Client: The target is [ribosomal protein bS18]-alanine N-acetyltransferase from Alysiella filiformis, and the site spans several strands and their neighbouring loops.

Target sequence: MLHIRPATAHDLPSLAHIDQYNNPHPWQIAQFSGSLQSPHTHIWLGETQGEICTFIVWQTLFNETELHLIATAPNHRQQGFASQLINTMLAANPNNRFFLEVRQSNLAAQKLYAKHGFHIIAQRNNYYGNEHAIIMEKSC

Starting 79-residue minibinder: STPEEFRAELRARMKALNPSLVVILKHMEVFKDEDGEFRILLKGGVTPQQVQKKLERSIPDDDDAEEMFQFLKDRMVGQ

A model of the two together, with the target as the first chain:
């Protein structure tokens, strides 16, 4: 069973550790700390059996929510934890439009977001250096 | 005219473009500077880029979105 709660400063080293497996350019603790201190940015995490295994970062402003980062530790993938965190973000921000960017090659993430009602609205050329971004929206 | 009147006119312009834009005003303070010009202070850590994104997402015509953003940006302080 996944226990979902807001992150605190004491959690940030665990989030940075997980992000090393998620991201070619992982966020450092300072980036997580900056996000935690921002009044418009929210960090939530999931833990199971006392272990932090997944987290989500989003920003809500102007009745719009952007998904900035979502990651699950490799040994905890394929258990629906990312979906549970996406549902937490959606429930926390009722009536908002939701936006995200995802690598064009990351078909698994695109399929996950489509399952939650996101649809492709644009492409940004070379957003990830030598790879395009797919921009997805979920409308209210 | 007063800062309150300027703010009211800005609200009307934003509402005419898209009612969803009115929320941006919650994060703005309008005042007159030393030269009598109206200025805009973004509050709560809001950046010009965040305002720009909202305008682009809410105003279908790219030229109208850019015109509104430039109008605001020309008056912004404390970036």
């Amino acid at each position: 069973m996944l226990h979902i709660r807001p992150a605190t400063a004491h959690d940030l080293p665990s989030l940075a550790h997980i992000d090393q497996y998620n991201n070619p350019h992982p966020w450092q603790i300072a980036q997580f700390s900056g996000s935690l201190q921002s009044p418009h940015t929210h960090i939530w995490l999931g833990e199971t059996q006392g272990e932090i295994c997944t987290f989500i970062v989003w920003q809500t402003l102007f009745n719009e929510t952007e998904l900035h980062l979502i990651a699950t530790a490799p040994n905890h993938r394929q258990q629906g934890f990312a979906s549970q965190l996406i549902n937490t973000m959606l429930a926390a921000n009722p009536n908002n439009r939701f936006f995200l960017e995802v690598r064009q090659s990351n078909l698994a993430a695109q399929k996950l977001y489509a399952k939650h009602g996101f649809h492709i609205i644009a492409q940004r050329n070379n957003y990830y250096g030598n790879e395009h971004a797919i921009i997805m929206e979920k409308s209210c | 005219s007063t800062p309150e009147e300027f703010r009211a006119e800005l609200r009307a312009r934003m509402k005419a473009l898209n009612p969803s834009l009115v929320v941006i005003l919650k994060h703005m303070e309008v005042f007159k500077d030393e030269d009598g010009e109206f200025r805009i202070l973004l509050k709560g850590g809001v950046t010009p880029q965040q305002v720009q994104k909202k305008l682009e997402r809410s105003i279908p015509d790219d030229d109208d979105a850019e015109e509104m953003f430039q109008f605001l940006k020309d008056r912004m302080v404390g970036q």

How do they meet?

Consultant: Every structure and binding outcome here comes from computation rather than measurement. Binder V23, I24, H27 and V51 surround target loop residue F62, while binder V46 and Q50 rest against target L61. On binder helix 3, K53, K54 and R57 face the target's acidic E64 and E66.

Client: Take V23A/V46W/R57Y/S58R. The valines touch target F62 and L61, R57 pairs with both glutamates, and S58 grazes target E64 and R97.

Consultant: This variant ranks far lower, with no reliable pose. Losing R57's charge may matter, but the substitutions cannot be separated.

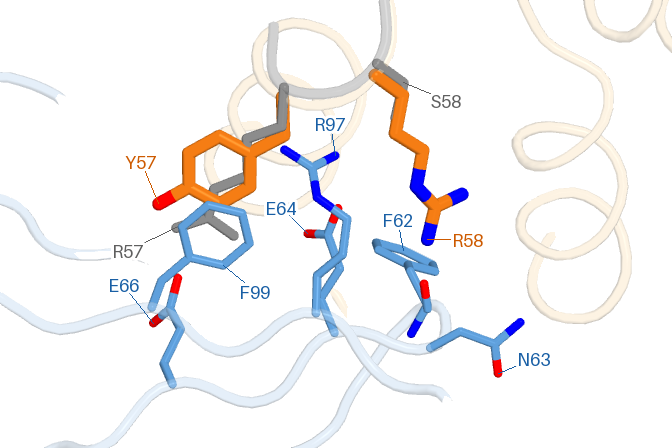
R57Y/S58R is overlaid on the earlier pose near target E64, E66 and R97, with old side chains gray, new ones orange and target residues blue. Dashes in these pictures mark polar contacts in a single prediction; the discussion ignores those that don't recur across predictions.

Client: What about K54L alone? The lysine lies against target F62 and E64, hydrogen-bonding to the former's backbone and salt-bridging the latter.

Consultant: A large predicted loss, and the placement becomes uncertain. Leucine offers hydrophobic bulk but neither polar interaction, suggesting that the charged tip matters.

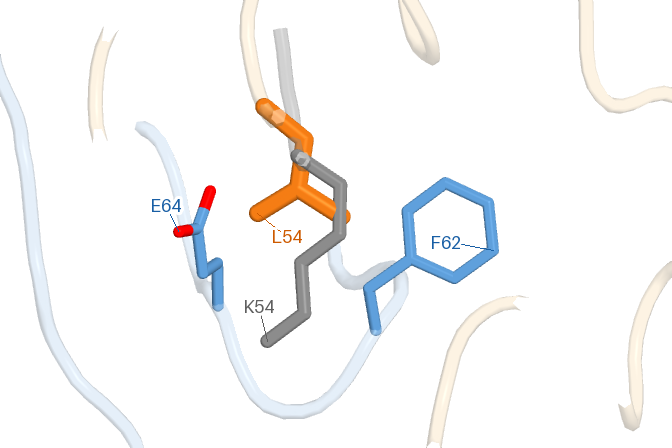
K54L is shown beside target F62 and E64.

Client: And V23L/I24L/V46I/R57K? The first three positions cover target F62 and L61, while R57 also reaches target F99.

Consultant: It is predicted to bind far worse, with no dependable pose. Hydrophobicity and charge are preserved, so side-chain shape probably counts too.

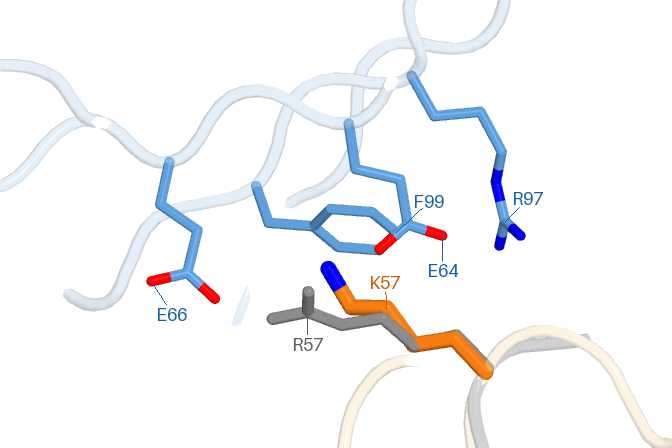
R57K is overlaid on the earlier pose near target E64, E66 and F99.

Client: How does V46D/K54M/R57K fare? Loop residue V46 touches target L61, and both basic residues pair with target E64.

Consultant: It ranks far lower and has no clear docking position. Placing a carboxylate beside leucine and removing K54's charge are both plausible costs.

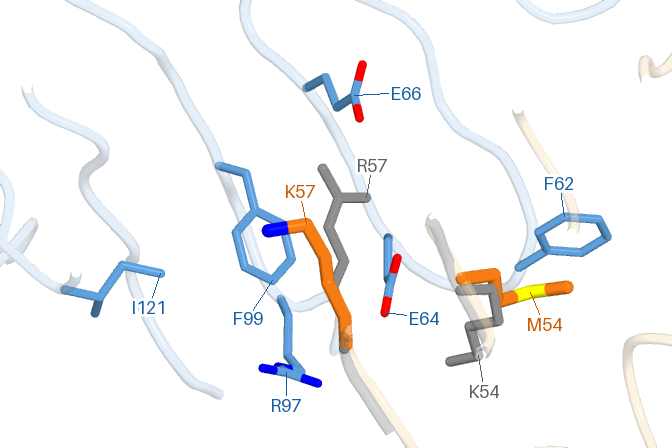
K54M/R57K is overlaid on the earlier pose near target F62, E64 and E66.

Client: G44D changes a loop glycine whose backbone hydrogen-bonds to target H40. What happens?

Consultant: It is predicted to boost binding and becomes the template, the design that subsequent variants build on. Aspartate keeps the same bond, so the contacts don't explain the gain. It may restrain the flexible loop.

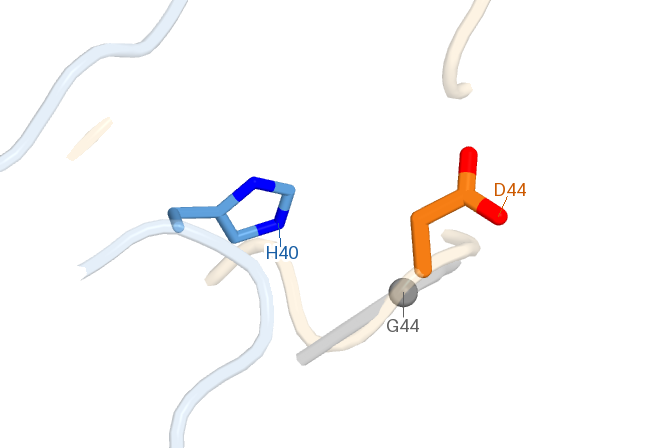
G44D is shown beside target H40.

Client: Consider S1D/R39K/Q50E/K54F. Binder S1 and R39 make no lasting contact, Q50 touches target L61, and K54 engages target F62 and E64.

Consultant: The predicted loss is large, leaving no trustworthy pose. Phenylalanine cannot replace lysine's polar bonds, and E50 may be unwelcome near the target's acids.

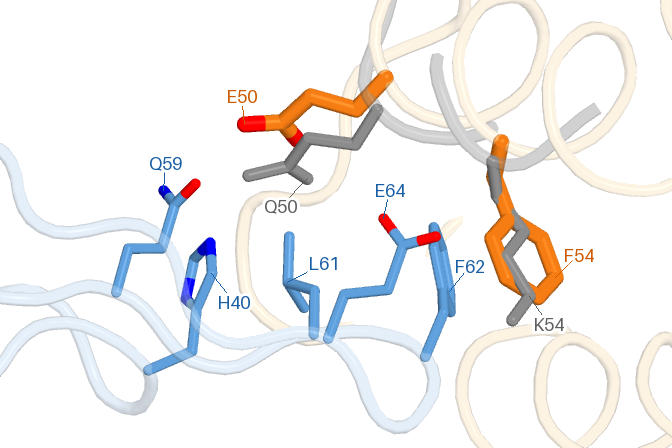
Q50E/K54F is shown with target Q59, L61, F62 and E64.

Client: What of V46W/K54V/R57K, at positions contacting target L61, F62 and the glutamates?

Consultant: It ranks far below the template, without a reliable placement. Valine lacks lysine's reach and charge, though the bulky tryptophan or loss of arginine could contribute.

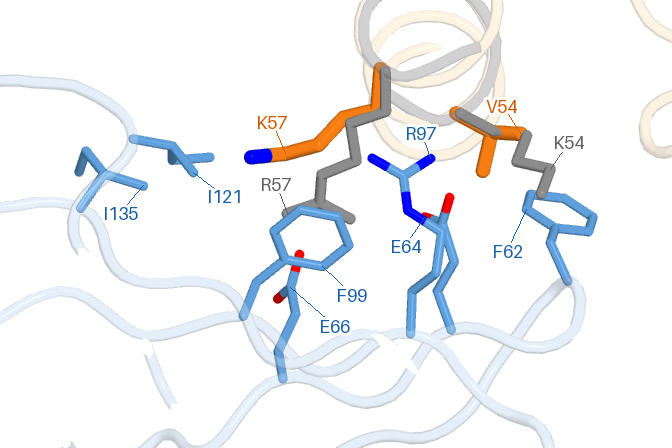
K54V/R57K is overlaid on the earlier pose near target F62, E64 and E66.

Client: And D44S/V51F/K54V/S58Q? D44 bonds to target H40, V51 and K54 meet target F62, and S58 sits at the interface's edge.

Consultant: This combination is predicted to diminish binding sharply. No convincing pose emerges, so the loss of K54's bonds is only one candidate cause.

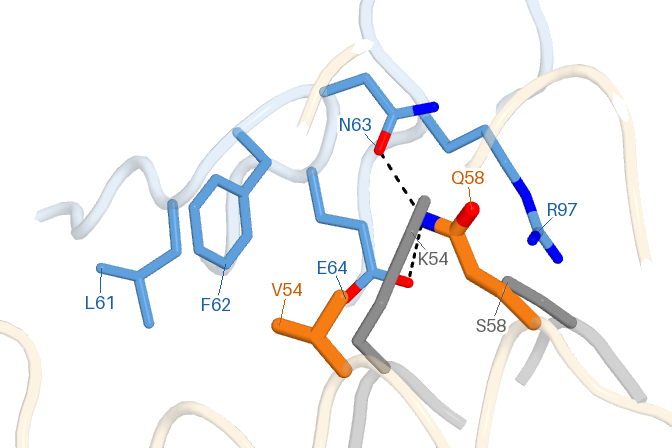
K54V/S58Q is shown with target F62, E64 and R97.

Client: What does V51F do alone, where helix 3 presses against target F62?

Consultant: It is predicted to bind far worse. The new ring still touches F62, but probably crowds a space suited to valine.

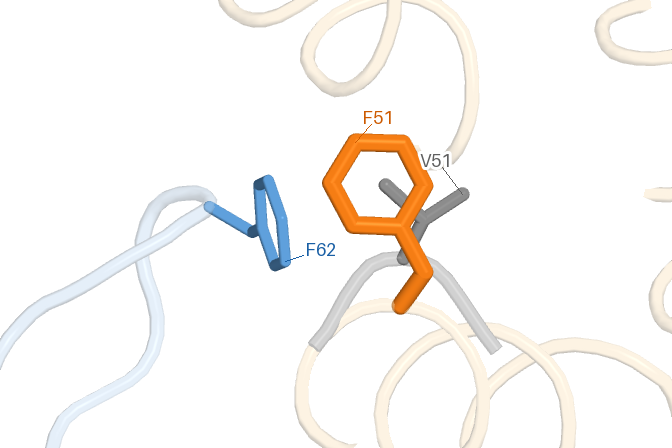
V51F is shown beside target F62.

Client: V51L/K53R/K54A alters that same valine and the lysines paired with target E66 and E64. How does it compare?

Consultant: A large predicted loss, with the pose unresolved. Arginine retains the charge at 53, so the shortened residue 54 or enlarged residue 51 seems a likelier cause.

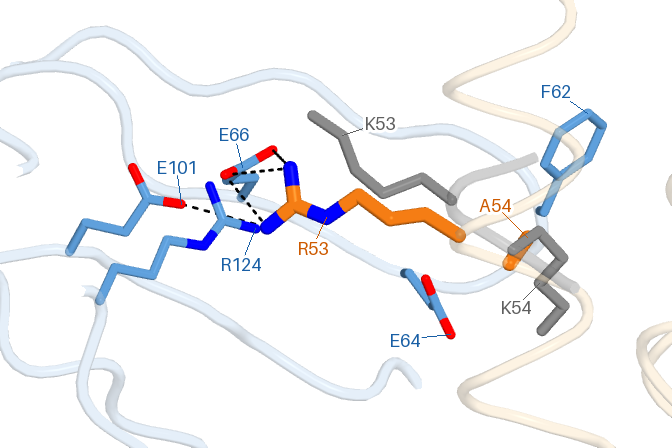
K53R/K54A is shown with target F62, E64 and E66.

Client: What about S58A? This helix 3 serine only brushes target E64 and R97.

Consultant: It ranks lower. Alanine makes no persistent contact, and binder R57 loses its backbone hydrogen bond to target R97. Serine may help position its neighbour.

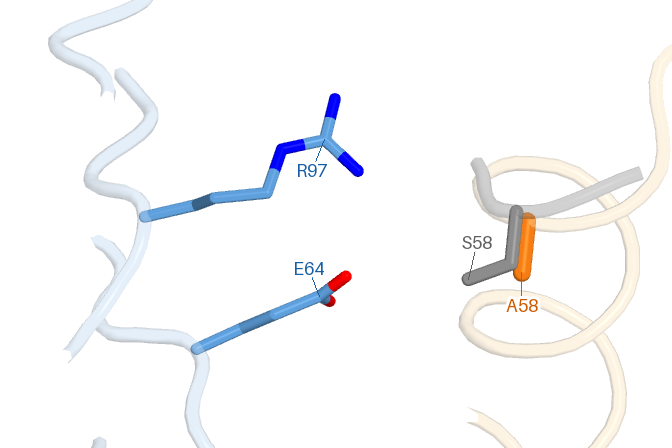
S58A is shown with target E64 and R97.

Client: And K15A/H27Y/D62P? H27 on helix 2 touches target F62, while binder K15 and D62 have no steady partners on the target.

Consultant: It is predicted to bind better, and all three substitutions join D44 in the template. Y27 reaches both target L61 and F62, while the other two remain out of contact. The larger ring plausibly covers this hydrophobic patch better, although no variant isolates it.

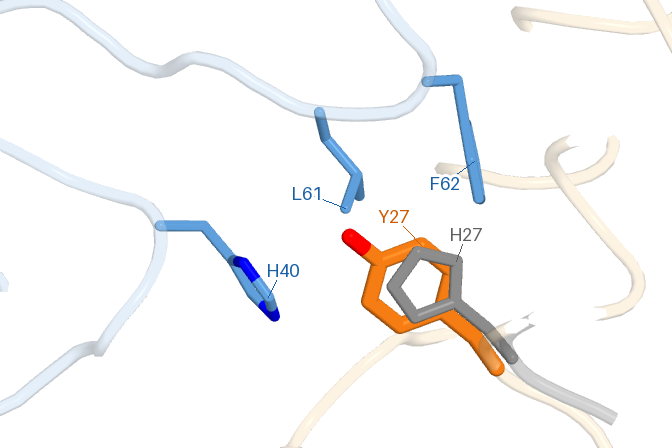
H27Y is shown with target H40, L61 and F62.

Client: How about Q50R/V51A/K53L? Q50 hydrogen-bonds to target Q59, V51 touches target F62, and K53 pairs with target E66.

Consultant: It ranks far lower. R50 now meets target H68 and salt-bridges target E101, L53 touches target E101 and R124, and A51 loses contact. These new partners suggest that the binder shifts once its original anchors go.

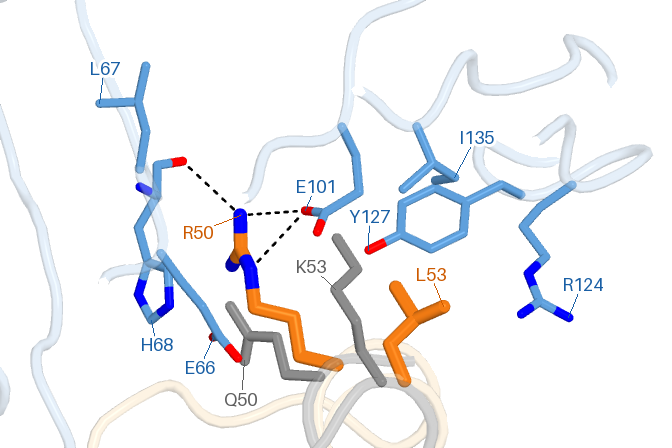
Q50R/K53L is shown near target H68, E101 and R124, with the old binder overlaid on the new pose.

Client: I24G/Y27S/V51A/K54Q changes residues that all lie against target F62. What follows?

Consultant: Predicted binding falls steeply, and no credible pose remains. The smaller side chains probably dismantle the pocket around that ring, and glutamine cannot form K54's salt bridge.

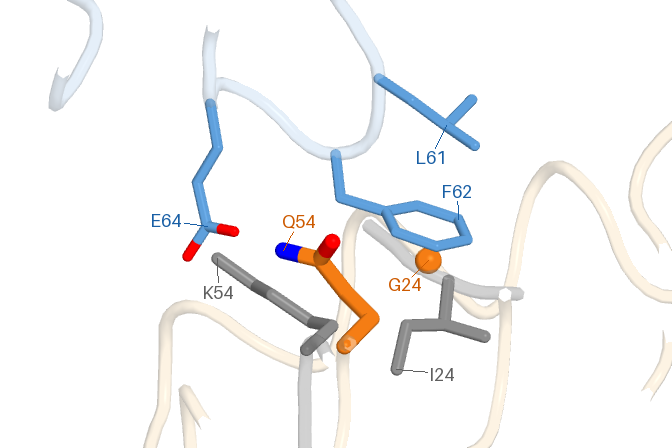
I24G/K54Q is overlaid on the earlier pose near target L61, F62 and E64.

Client: And Q50L alone? The glutamine bonds to target Q59 and leans on target L61.

Consultant: It is predicted to bind worse. Leucine keeps the L61 contact but loses the hydrogen bond, and binder R57 stops packing against target E66. The amide may help align helix 3.

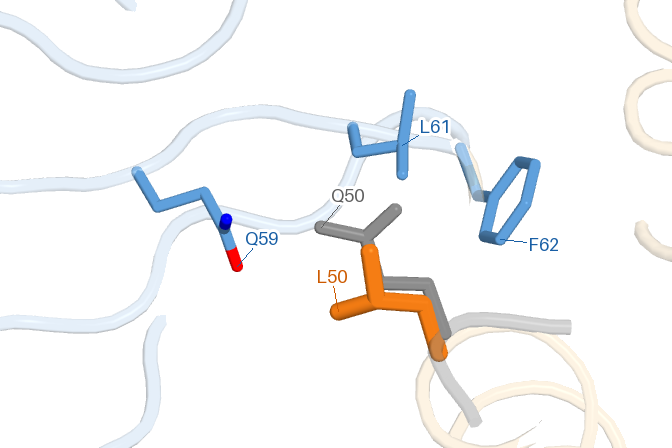
Q50L is shown with target Q59, L61 and F62.

Client: What about R7K/I24M/D44E/E56D? I24 touches target F62 and D44 bonds to target H40, while binder R7 and E56 lack stable contacts.

Consultant: A predicted gain, making this the template. M24 and E44 keep the same partners, and K7 and D56 gain none, so the contacts leave the improvement unexplained. Flexible methionine might fit the ring more comfortably.

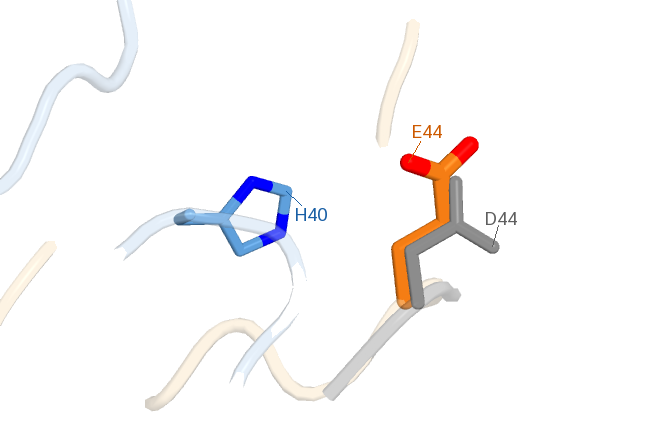
D44E is shown beside target H40.

Client: And M24L/K54E/R57F? M24 meets target F62, K54 pairs with target E64, and R57 with target E64 and E66.

Consultant: It ranks far lower, with no dependable placement. Removing two positive charges and adding a negative one probably turns attraction to the glutamates into repulsion.

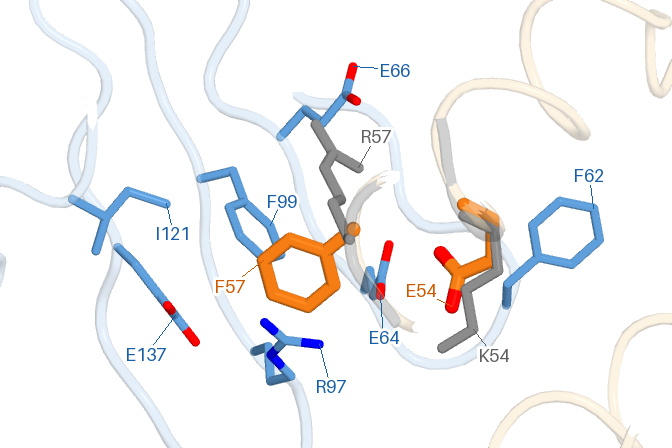
K54E/R57F is overlaid on the earlier pose near target F62, E64, E66 and F99.

Client: Which design ranks highest overall?

Consultant: The one carrying R7K/K15A/I24M/H27Y/G44E/E56D/D62P. It is predicted to bind far better than the starting design, with a confidently modelled interface.

Its sequence: STPEEFKAELRARMAALNPSLVVMLKYMEVFKDEDGEFRILLKEGVTPQQVQKKLDRSIPDPDDAEEMFQFLKDRMVGQ

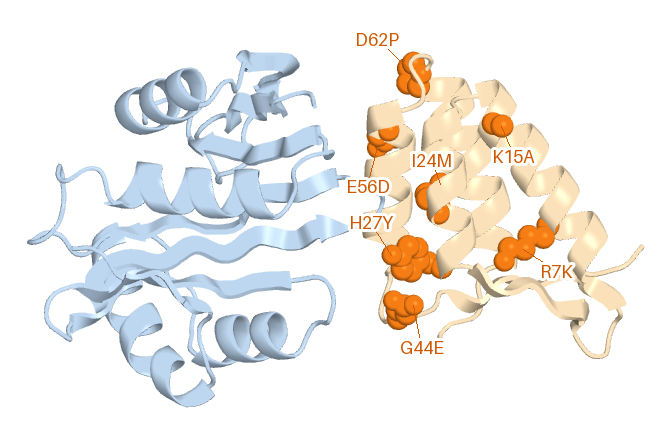
The final complex shows the target in pale blue and the binder in pale orange, with side chains that differ from the start as orange spheres.

Client: What does this target want from a binder?

Consultant: The predictions favor a fitted hydrophobic pocket around target L61 and F62, built from binder V23, M24, Y27, V46 and V51. Avoid an aromatic ring at 51 or shrinking several pocket residues together.

They also favor positive side chains at binder 53, 54 and 57, facing target E64 and E66. The case is strongest for K54, since every variant replacing it ranks far lower, including a single substitution. K53 and R57 change only alongside other residues, so their individual importance is less certain.

Around the rim, the predictions favor an acidic residue over glycine at binder 44, near target H40, along with glutamine at 50 for target Q59 and serine at 58. Avoid trading the polar groups at 50, 54 or 58 for purely hydrophobic side chains.